The target was the bacterial biotin carboxyl carrier protein of acetyl-CoA carboxylase.

Target sequence: MSAERADGLVAIEAAVTSVFYRRPSPGDPPFVEEGSQVNEDSVVCLLEIMKCFRSVPAAVKGKVVKIVAQNENYVKKGDVLMLIRPEK

Starting nanobody, numbered sequentially rather than by an antibody scheme: QVQLVESGGALVQPGGSLRLSCAASGFTSSLYIDSWYRQAPGKEREWVAAILSDSSFISYEDSVKGRFTISRDDARNTVYLQMNSLKPEDTAVYYCARWDLGPFHSKDYWGQGTQVTVSS

Here is the predicted structure of the unmutated complex.
């Protein structure tokens, strides 16, 4: 779930306590980098809970400003995963 | 304990300039967004400018673009707001805020504010 801030950024937050992955598998490039253009359906990361993986879409059109969570690290529900500047 | 302390508010004439400072102490996170907000009497608090901790993102509210500049001094853990071409409508209490993007829970912190008055 994401919310637009007063500064115009959208935070993509972890919907569930999980492990954060930047890439589909260890040998693949990341889904996105800082500066990447995304659409609402663009997959930006995976969240793993108990060996089940969920793709997380950007849910907004825009540019990735900052990737906050670290690859293969534990995140808690509500943690910011990344910040996107939405396109008008 | 964490703290944000604003300083530099003053009475200035229209067209004048002023620099606000916000000194941060006690914070341990290296990833955060610092912002300036302002609140005029009888109005809601409004966002003015923001800067990401590595300075890779800077944004301004439309009415201050070209007149105000947000910047950081990492060595002093201080954020500044340089205000030029000041107008009476810039009169407000200015607040420094930090959105700490620490590893588990993000949290907003606020300073106590500094008064800026633009009047002839």
């Amino acid at each position: 779930m994401s919310a637009e801030r007063a500064d115009g950024l959208v935070a993509i937050e972890a919907a569930v306590t999980s492990v954060f992955y930047r890439r589909p598998s260890p040998g693949d490039p990341p889904f996105v980098e800082e500066g990447s253009q995304v659409n609402e359906d663009s997959v930006v990361c995976l969240l793993e809970i108990m060996k089940c993986f969920r793709s997380v879409p950007a849910a907004v059109k825009g540019k990735v400003v900052k990737i906050v969570a670290q690859n293969e690290n534990y995140v808690k529900k509500g943690d910011v995963l990344m910040l996107i500047r939405p396109e008008k | 304990q964490v703290q944000l302390v604003e300083s530099g508010g003053a009475l200035v004439q229209p067209g004048g300039s002023l620099r606000l400072s916000c000194a941060a102490s006690g914070f341990t996170s290296s990833l955060y967004i610092d912002s300036w907000y302002r609140q005029a009497p009888g109005k809601e608090r409004e966002w003015v400018a923001a800067i990401l901790s590595d300075s890779s993102f800077i944004s301004y509210e439309d009415s201050v673009k070209g007149r105000f500049t947000i910047s950081r001094d990492d060595a002093r853990n201080t954020v500044y707001l340089q205000m030029n071409s000041l107008k009476p409508e810039d009169t407000a209490v200015y607040y420094c805020a930090r959105w700490d993007l620490g590893p588990f829970h993000s949290k907003d912190y606020w300073g106590q504010g500094t008064q800026v008055t633009v009047s002839s």

All structures and binding outcomes described here were computed, not measured.

Were the binder to take on Leu101Tyr, the predicted result would be a large loss of binding against the starting design, which served as the first reference. Leu101, in CDR3, had rested against target Val68 and Val80, whereas the tyrosine candidate could not be placed reliably on the target. The larger, more polar side chain may have fitted this aliphatic surface poorly.

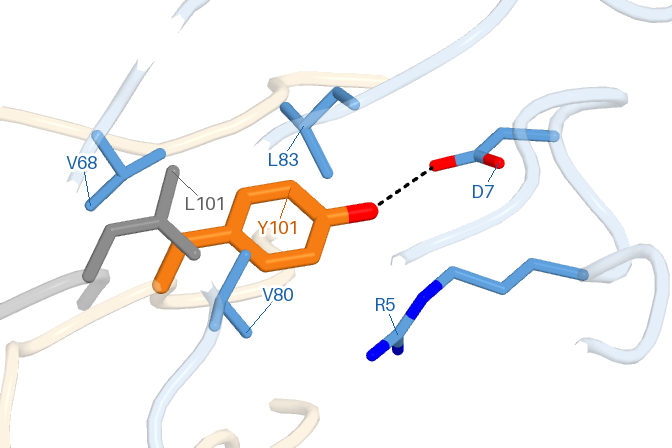
Leu101Tyr near target Val68, Val80 and Leu83, with the old side chain gray, the new one orange and target residues blue. Dashes in these pictures mark polar contacts in a single prediction; some don't hold up in repeat predictions, and the text doesn't count them.

Phe104Gly, applied to the same reference, yielded a much tighter predicted binder and was carried forward. The CDR3 phenylalanine had leaned on target Lys76. Glycine instead made a backbone hydrogen bond to target Asp79, and binder Asp108 gained a salt bridge with target Arg5. Removing the ring probably freed the loop to settle where its backbone and charged groups could find partners.

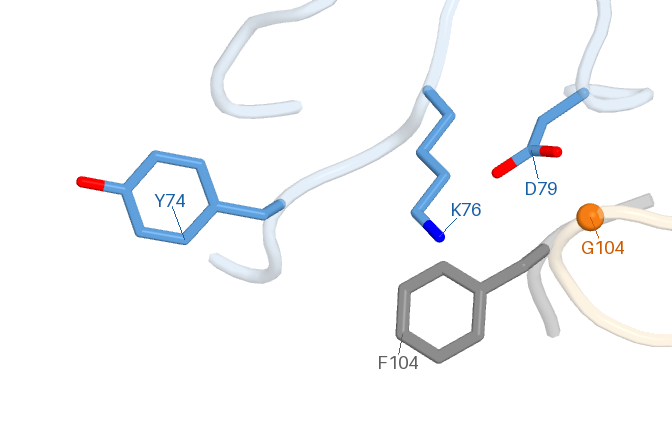
Phe104Gly with target Tyr74, Lys76 and Asp79.

With Phe57Tyr and Trp99Tyr together, predicted affinity was about level with the reference, which was kept. In CDR2, Tyr57 preserved the packing against target Leu9, Val65 and Arg85 and added a hydrogen bond to the backbone of target Asp7, a residue that binder Ala50 now also met. In CDR3, Tyr99 held target Arg5 but gave up Ala11 and Leu83, and the binder's Asp108 salt bridge disappeared. Gains and losses may have cancelled.

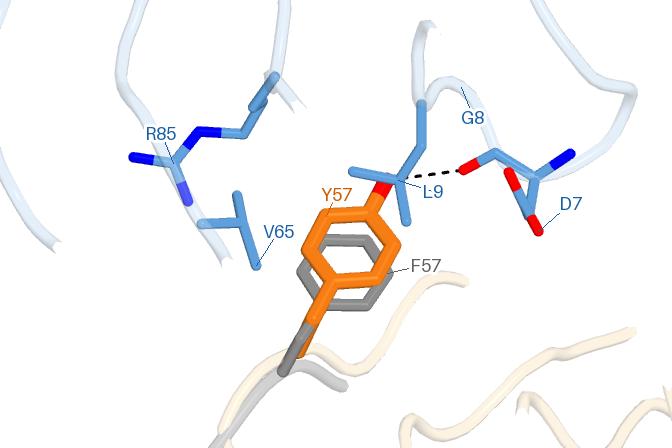
Phe57Tyr with target Asp7, Leu9, Val65 and Arg85.

Of the reference and the Leu31Val candidate, the better predicted binder was the candidate, which became the new reference. Either side chain at this CDR1 position lay against target Lys66 and Val68, but with valine present, binder Leu101 regained a contact with Val68. The shorter residue perhaps let the two loops share that surface more comfortably.

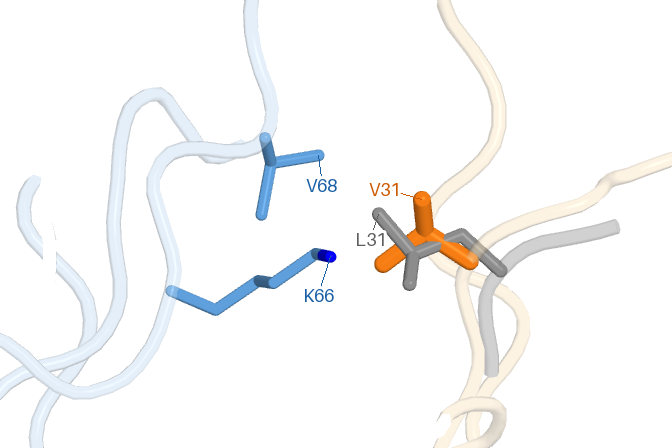
Leu31Val with target Lys66 and Val68.

As a result of Trp99Gln, computed affinity decreased, and the substitution was dropped. The indole had spread across target Arg5, Ala11, Val80 and Leu83. Glutamine offered only a hydrogen bond to Arg5, which also lost its salt bridge with binder Asp108. A polar link was apparently a poor exchange for broad, largely nonpolar packing.

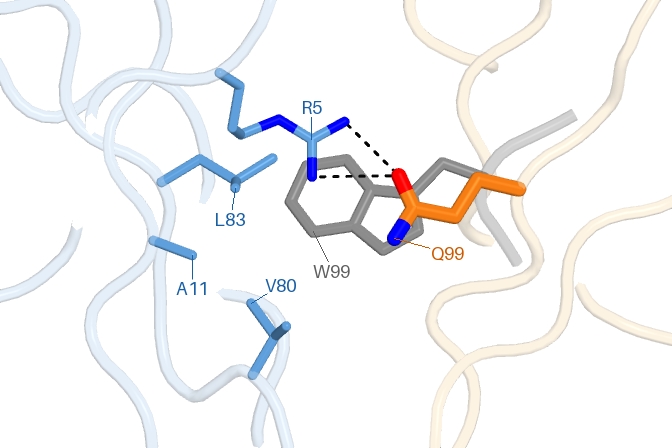
Trp99Gln with target Arg5, Ala11, Val80 and Leu83.

Were the binder to take on Phe57Tyr alone, essentially no change in binding would be expected, so the reference stood. Phenylalanine had contacted target Leu9 and Val65; tyrosine did the same, reached Arg85 and hydrogen-bonded to the Asp7 backbone. A hydroxyl must shed water to make such a bond, a cost that may have absorbed the benefit.

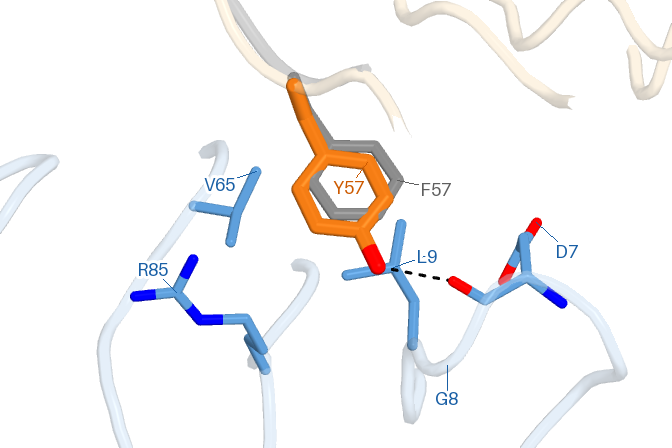
Phe57Tyr beside target Asp7, Gly8, Leu9, Val65 and Arg85.

Ile33Val and Phe57Tyr, applied together, yielded a tighter binder in the model, and both entered the reference. Tyr57 again added the bond to the target's Asp7 backbone and the contact with Arg85, while binder Leu101 gained target Leu83. Residue 33 of CDR1 only grazed target Asp7, Leu9 and Leu83, before and after. Since Phe57Tyr alone had been neutral in the same background, Ile33Val appeared to make the difference, by itself or jointly with the tyrosine, although its own contacts did not show why.

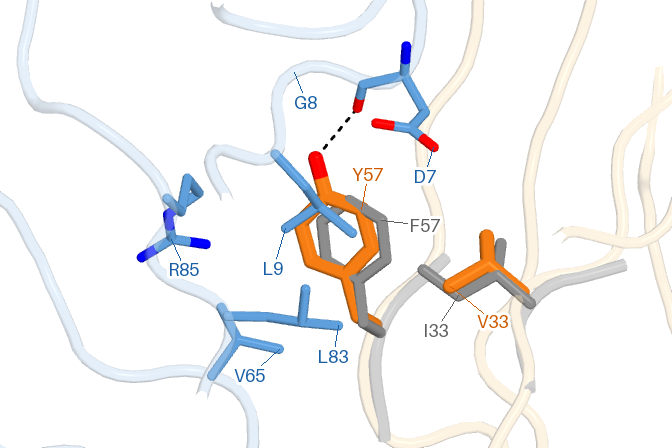
Ile33Val and Phe57Tyr with target Asp7, Leu9, Val65, Leu83 and Arg85.

With Trp99Met, predicted affinity was greatly diminished against the reference. Tryptophan had covered target Arg5, Ala11 and Leu83, while methionine merely brushed Arg5 and Val80. Elsewhere, binder Tyr57 lost target Val65, and binder Asp108 lost its salt bridge. Hydrophobicity alone seemed insufficient, as a slender, flexible chain lacks the flat face of an indole.

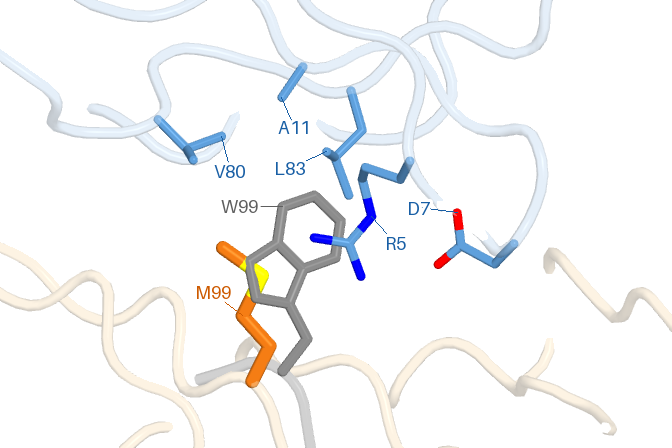
Trp99Met with target Arg5, Ala11, Val80 and Leu83.

Between the reference and the Trp99Leu candidate, the better predicted binder was the reference, by a wide margin. Leucine stayed against target Arg5 but no longer reached Ala11 or Leu83. The binder's Asp108 salt bridge survived this time, which suggested that losing the ring was costly in itself.

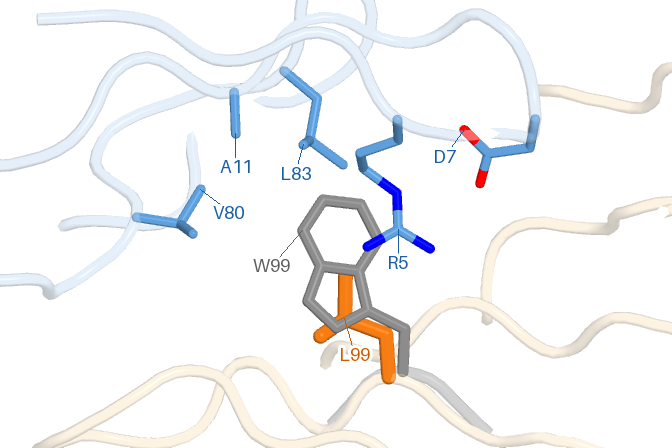
Trp99Leu with target Arg5, Ala11, Val80 and Leu83.

As a result of Ala50Gly, modelled affinity fell, and alanine was retained. This CDR2 residue had only skimmed target Asp7, and glycine made no lasting contact with the target. So faint an interaction hardly explained the loss; the added backbone freedom may have loosened the base of the loop.

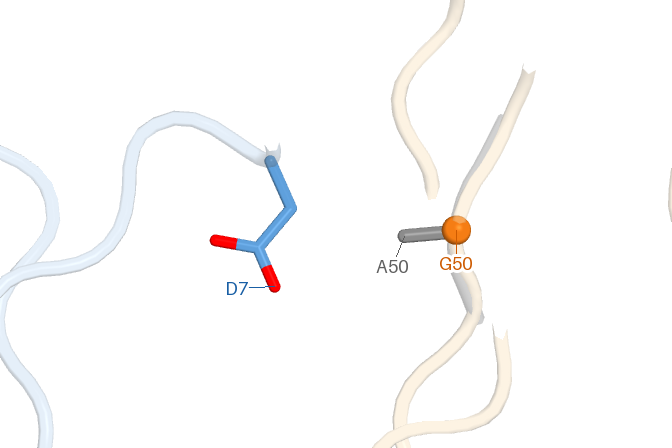
Ala50Gly with target Asp7.

Were the binder to take on Val31Ile, predicted binding would stay about the same, and so valine remained. Isoleucine met target Lys66 and Val68 just as valine had. Because isoleucine matches the less favored leucine in size, the earlier gain probably owed more to branching at the beta carbon, which valine and isoleucine share, than to shortness.

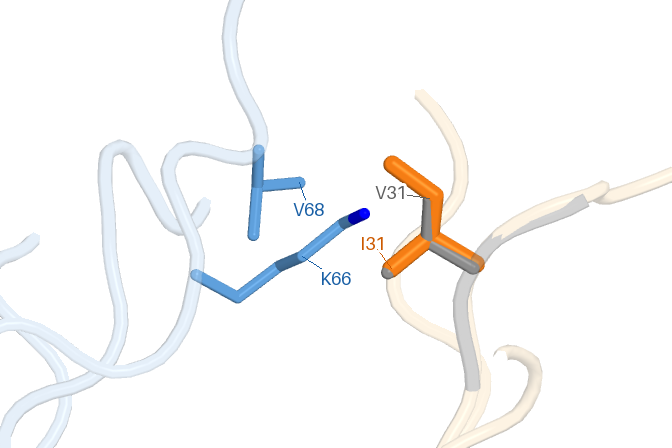
Val31Ile with target Lys66 and Val68.

Leu52Arg and Leu101Asp, applied together, yielded a far looser predicted binder with no dependable binding geometry, and neither was kept. Leu52 of CDR2 had lain against target Lys66, and Leu101 against target Val68, Val80 and Leu83. Arginine would bring positive charge next to a lysine, and aspartate would press a carboxylate onto a nonpolar patch. Either could have been damaging, but their effects could not be separated.

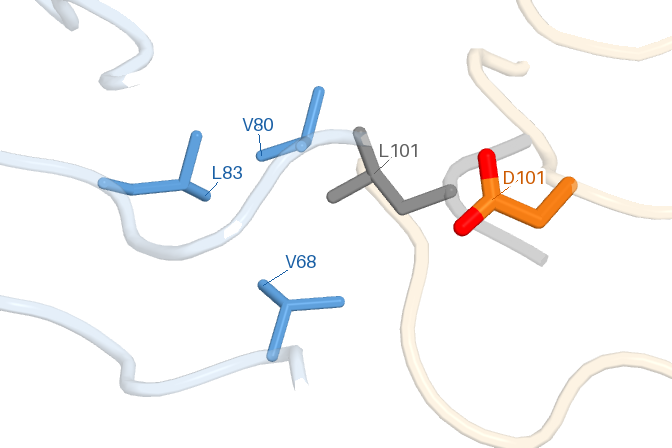
Leu101Asp, with the candidate laid onto the earlier design's pose, beside target Val68, Val80 and Leu83.

With Ser56Tyr, computed affinity was diminished relative to the reference. The CDR2 serine had made glancing contact with target Val65, and tyrosine found no consistent partner. The ring thus added bulk without adding interface, though the contacts left the loss itself unexplained.

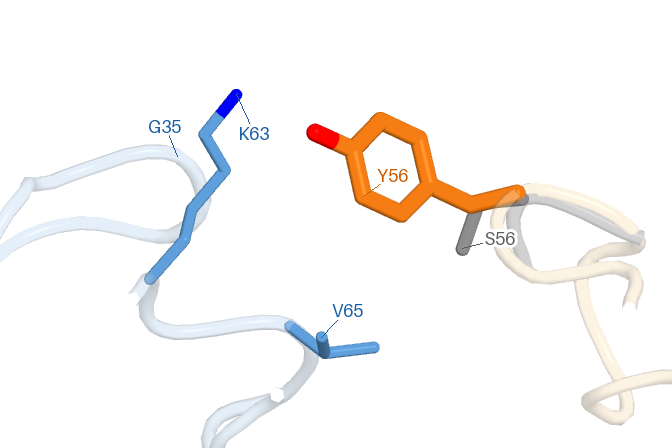
Ser56Tyr with target Gly35, Lys63 and Val65.

Of the reference and a Trp99Gln candidate, now built on Val33 and Tyr57, the better predicted binder was by far the reference. Glutamine again replaced the packing on target Arg5, Ala11 and Leu83 with a hydrogen bond to Arg5. Along CDR3, Leu101 lost target Val68, Gly104 lost its bond to target Asp79, and Asp108 lost its salt bridge. A new contact between binder Ala50 and target Asp7 did not compensate. The tryptophan appeared to help hold the rest of its loop in place.

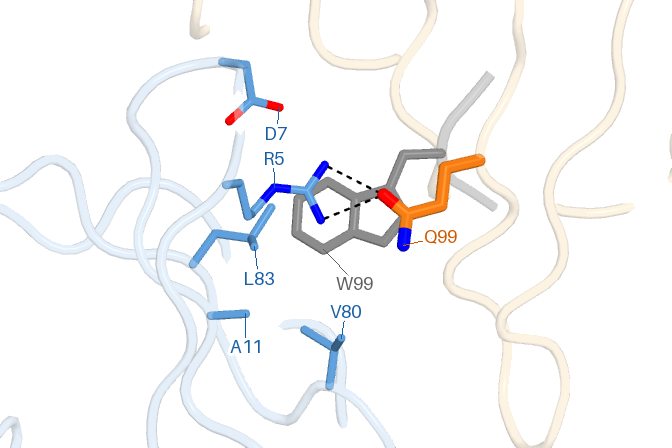
Trp99Gln beside target Arg5, Asp7, Ala11, Val80 and Leu83.

As a result of Ser106Tyr, predicted affinity declined, leaving the reference unchanged. This CDR3 serine had sat at the fringe of target Val80, and tyrosine made an equally marginal approach to target Gly78. The contacts offered no clear cause, although a bulky ring might have disturbed the loop.

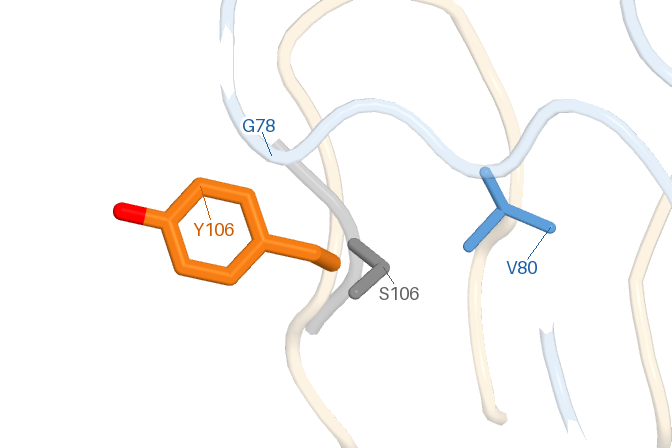
Ser106Tyr with target Gly78 and Val80.

Were the binder to take on Tyr57Glu, the expected result would be a loss of binding, so tyrosine stayed. Glutamate kept target Val65 and formed a salt bridge with Arg85, but surrendered Leu9 and the bond to the Asp7 backbone. Binder Ser59 also lost its hydrogen bond to that backbone, while binder Tyr37 and Ala50 picked up target Ala6 and Asp7, respectively. Since phenylalanine had served about as well as tyrosine, the aromatic ring probably mattered more than either the hydroxyl or an ion pair.

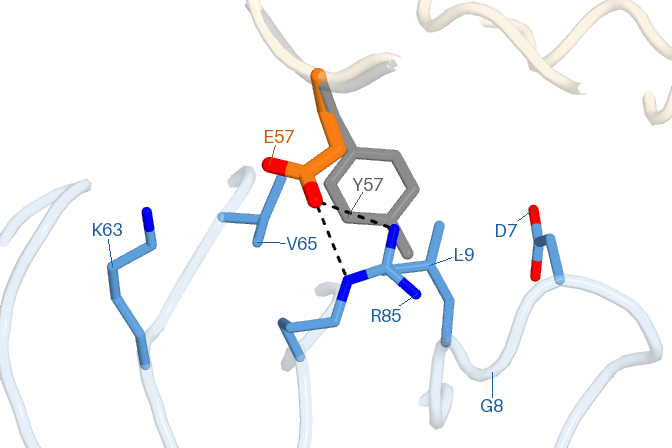
Tyr57Glu with target Asp7, Leu9, Val65 and Arg85.

The highest-ranked design of the series carried Leu31Val, Ile33Val, Phe57Tyr and Phe104Gly. It was predicted to bind far better than the starting nanobody, and its interface was modelled with confidence.

Final sequence: QVQLVESGGALVQPGGSLRLSCAASGFTSSVYVDSWYRQAPGKEREWVAAILSDSSYISYEDSVKGRFTISRDDARNTVYLQMNSLKPEDTAVYYCARWDLGPGHSKDYWGQGTQVTVSS

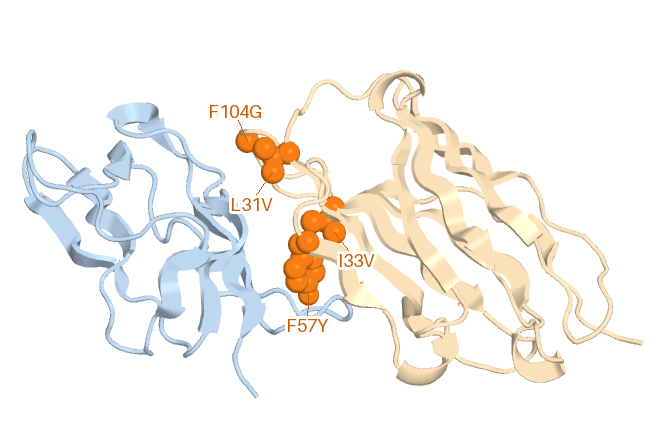
The whole final complex, with the target pale blue, the binder pale orange and the side chains that differ from the start as orange spheres.

Taken together, the predictions favored a binder whose CDR3 covered the target's nonpolar surface, with Trp99 across target Arg5, Ala11 and Leu83, and Leu101 on target Val68, Val80 and Leu83. Position 99 called for a large aromatic ring; only tyrosine, tested alongside Phe57Tyr, stood in without a net loss. Glycine was strongly preferred to phenylalanine at 104, where the backbone bonded to target Asp79 while binder Asp108 paired with target Arg5.

In the other loops, the predictions favored a beta-branched aliphatic residue at 31, valine at 33 in company with Tyr57, and an aromatic ring at 57 against target Leu9, Val65 and Arg85. Binder Leu52 and Asp54 engaged target Lys66 through packing and a salt bridge, binder Trp47 lay on target Ala6 and Asp7, and binder Ser59 bonded to the Asp7 backbone, though none of these was varied alone. The predictions disfavored nonaromatic residues at 99, tyrosine at 101, the paired charges at 52 and 101, glutamate at 57, glycine at 50, and tyrosine at the peripheral positions 56 and 106.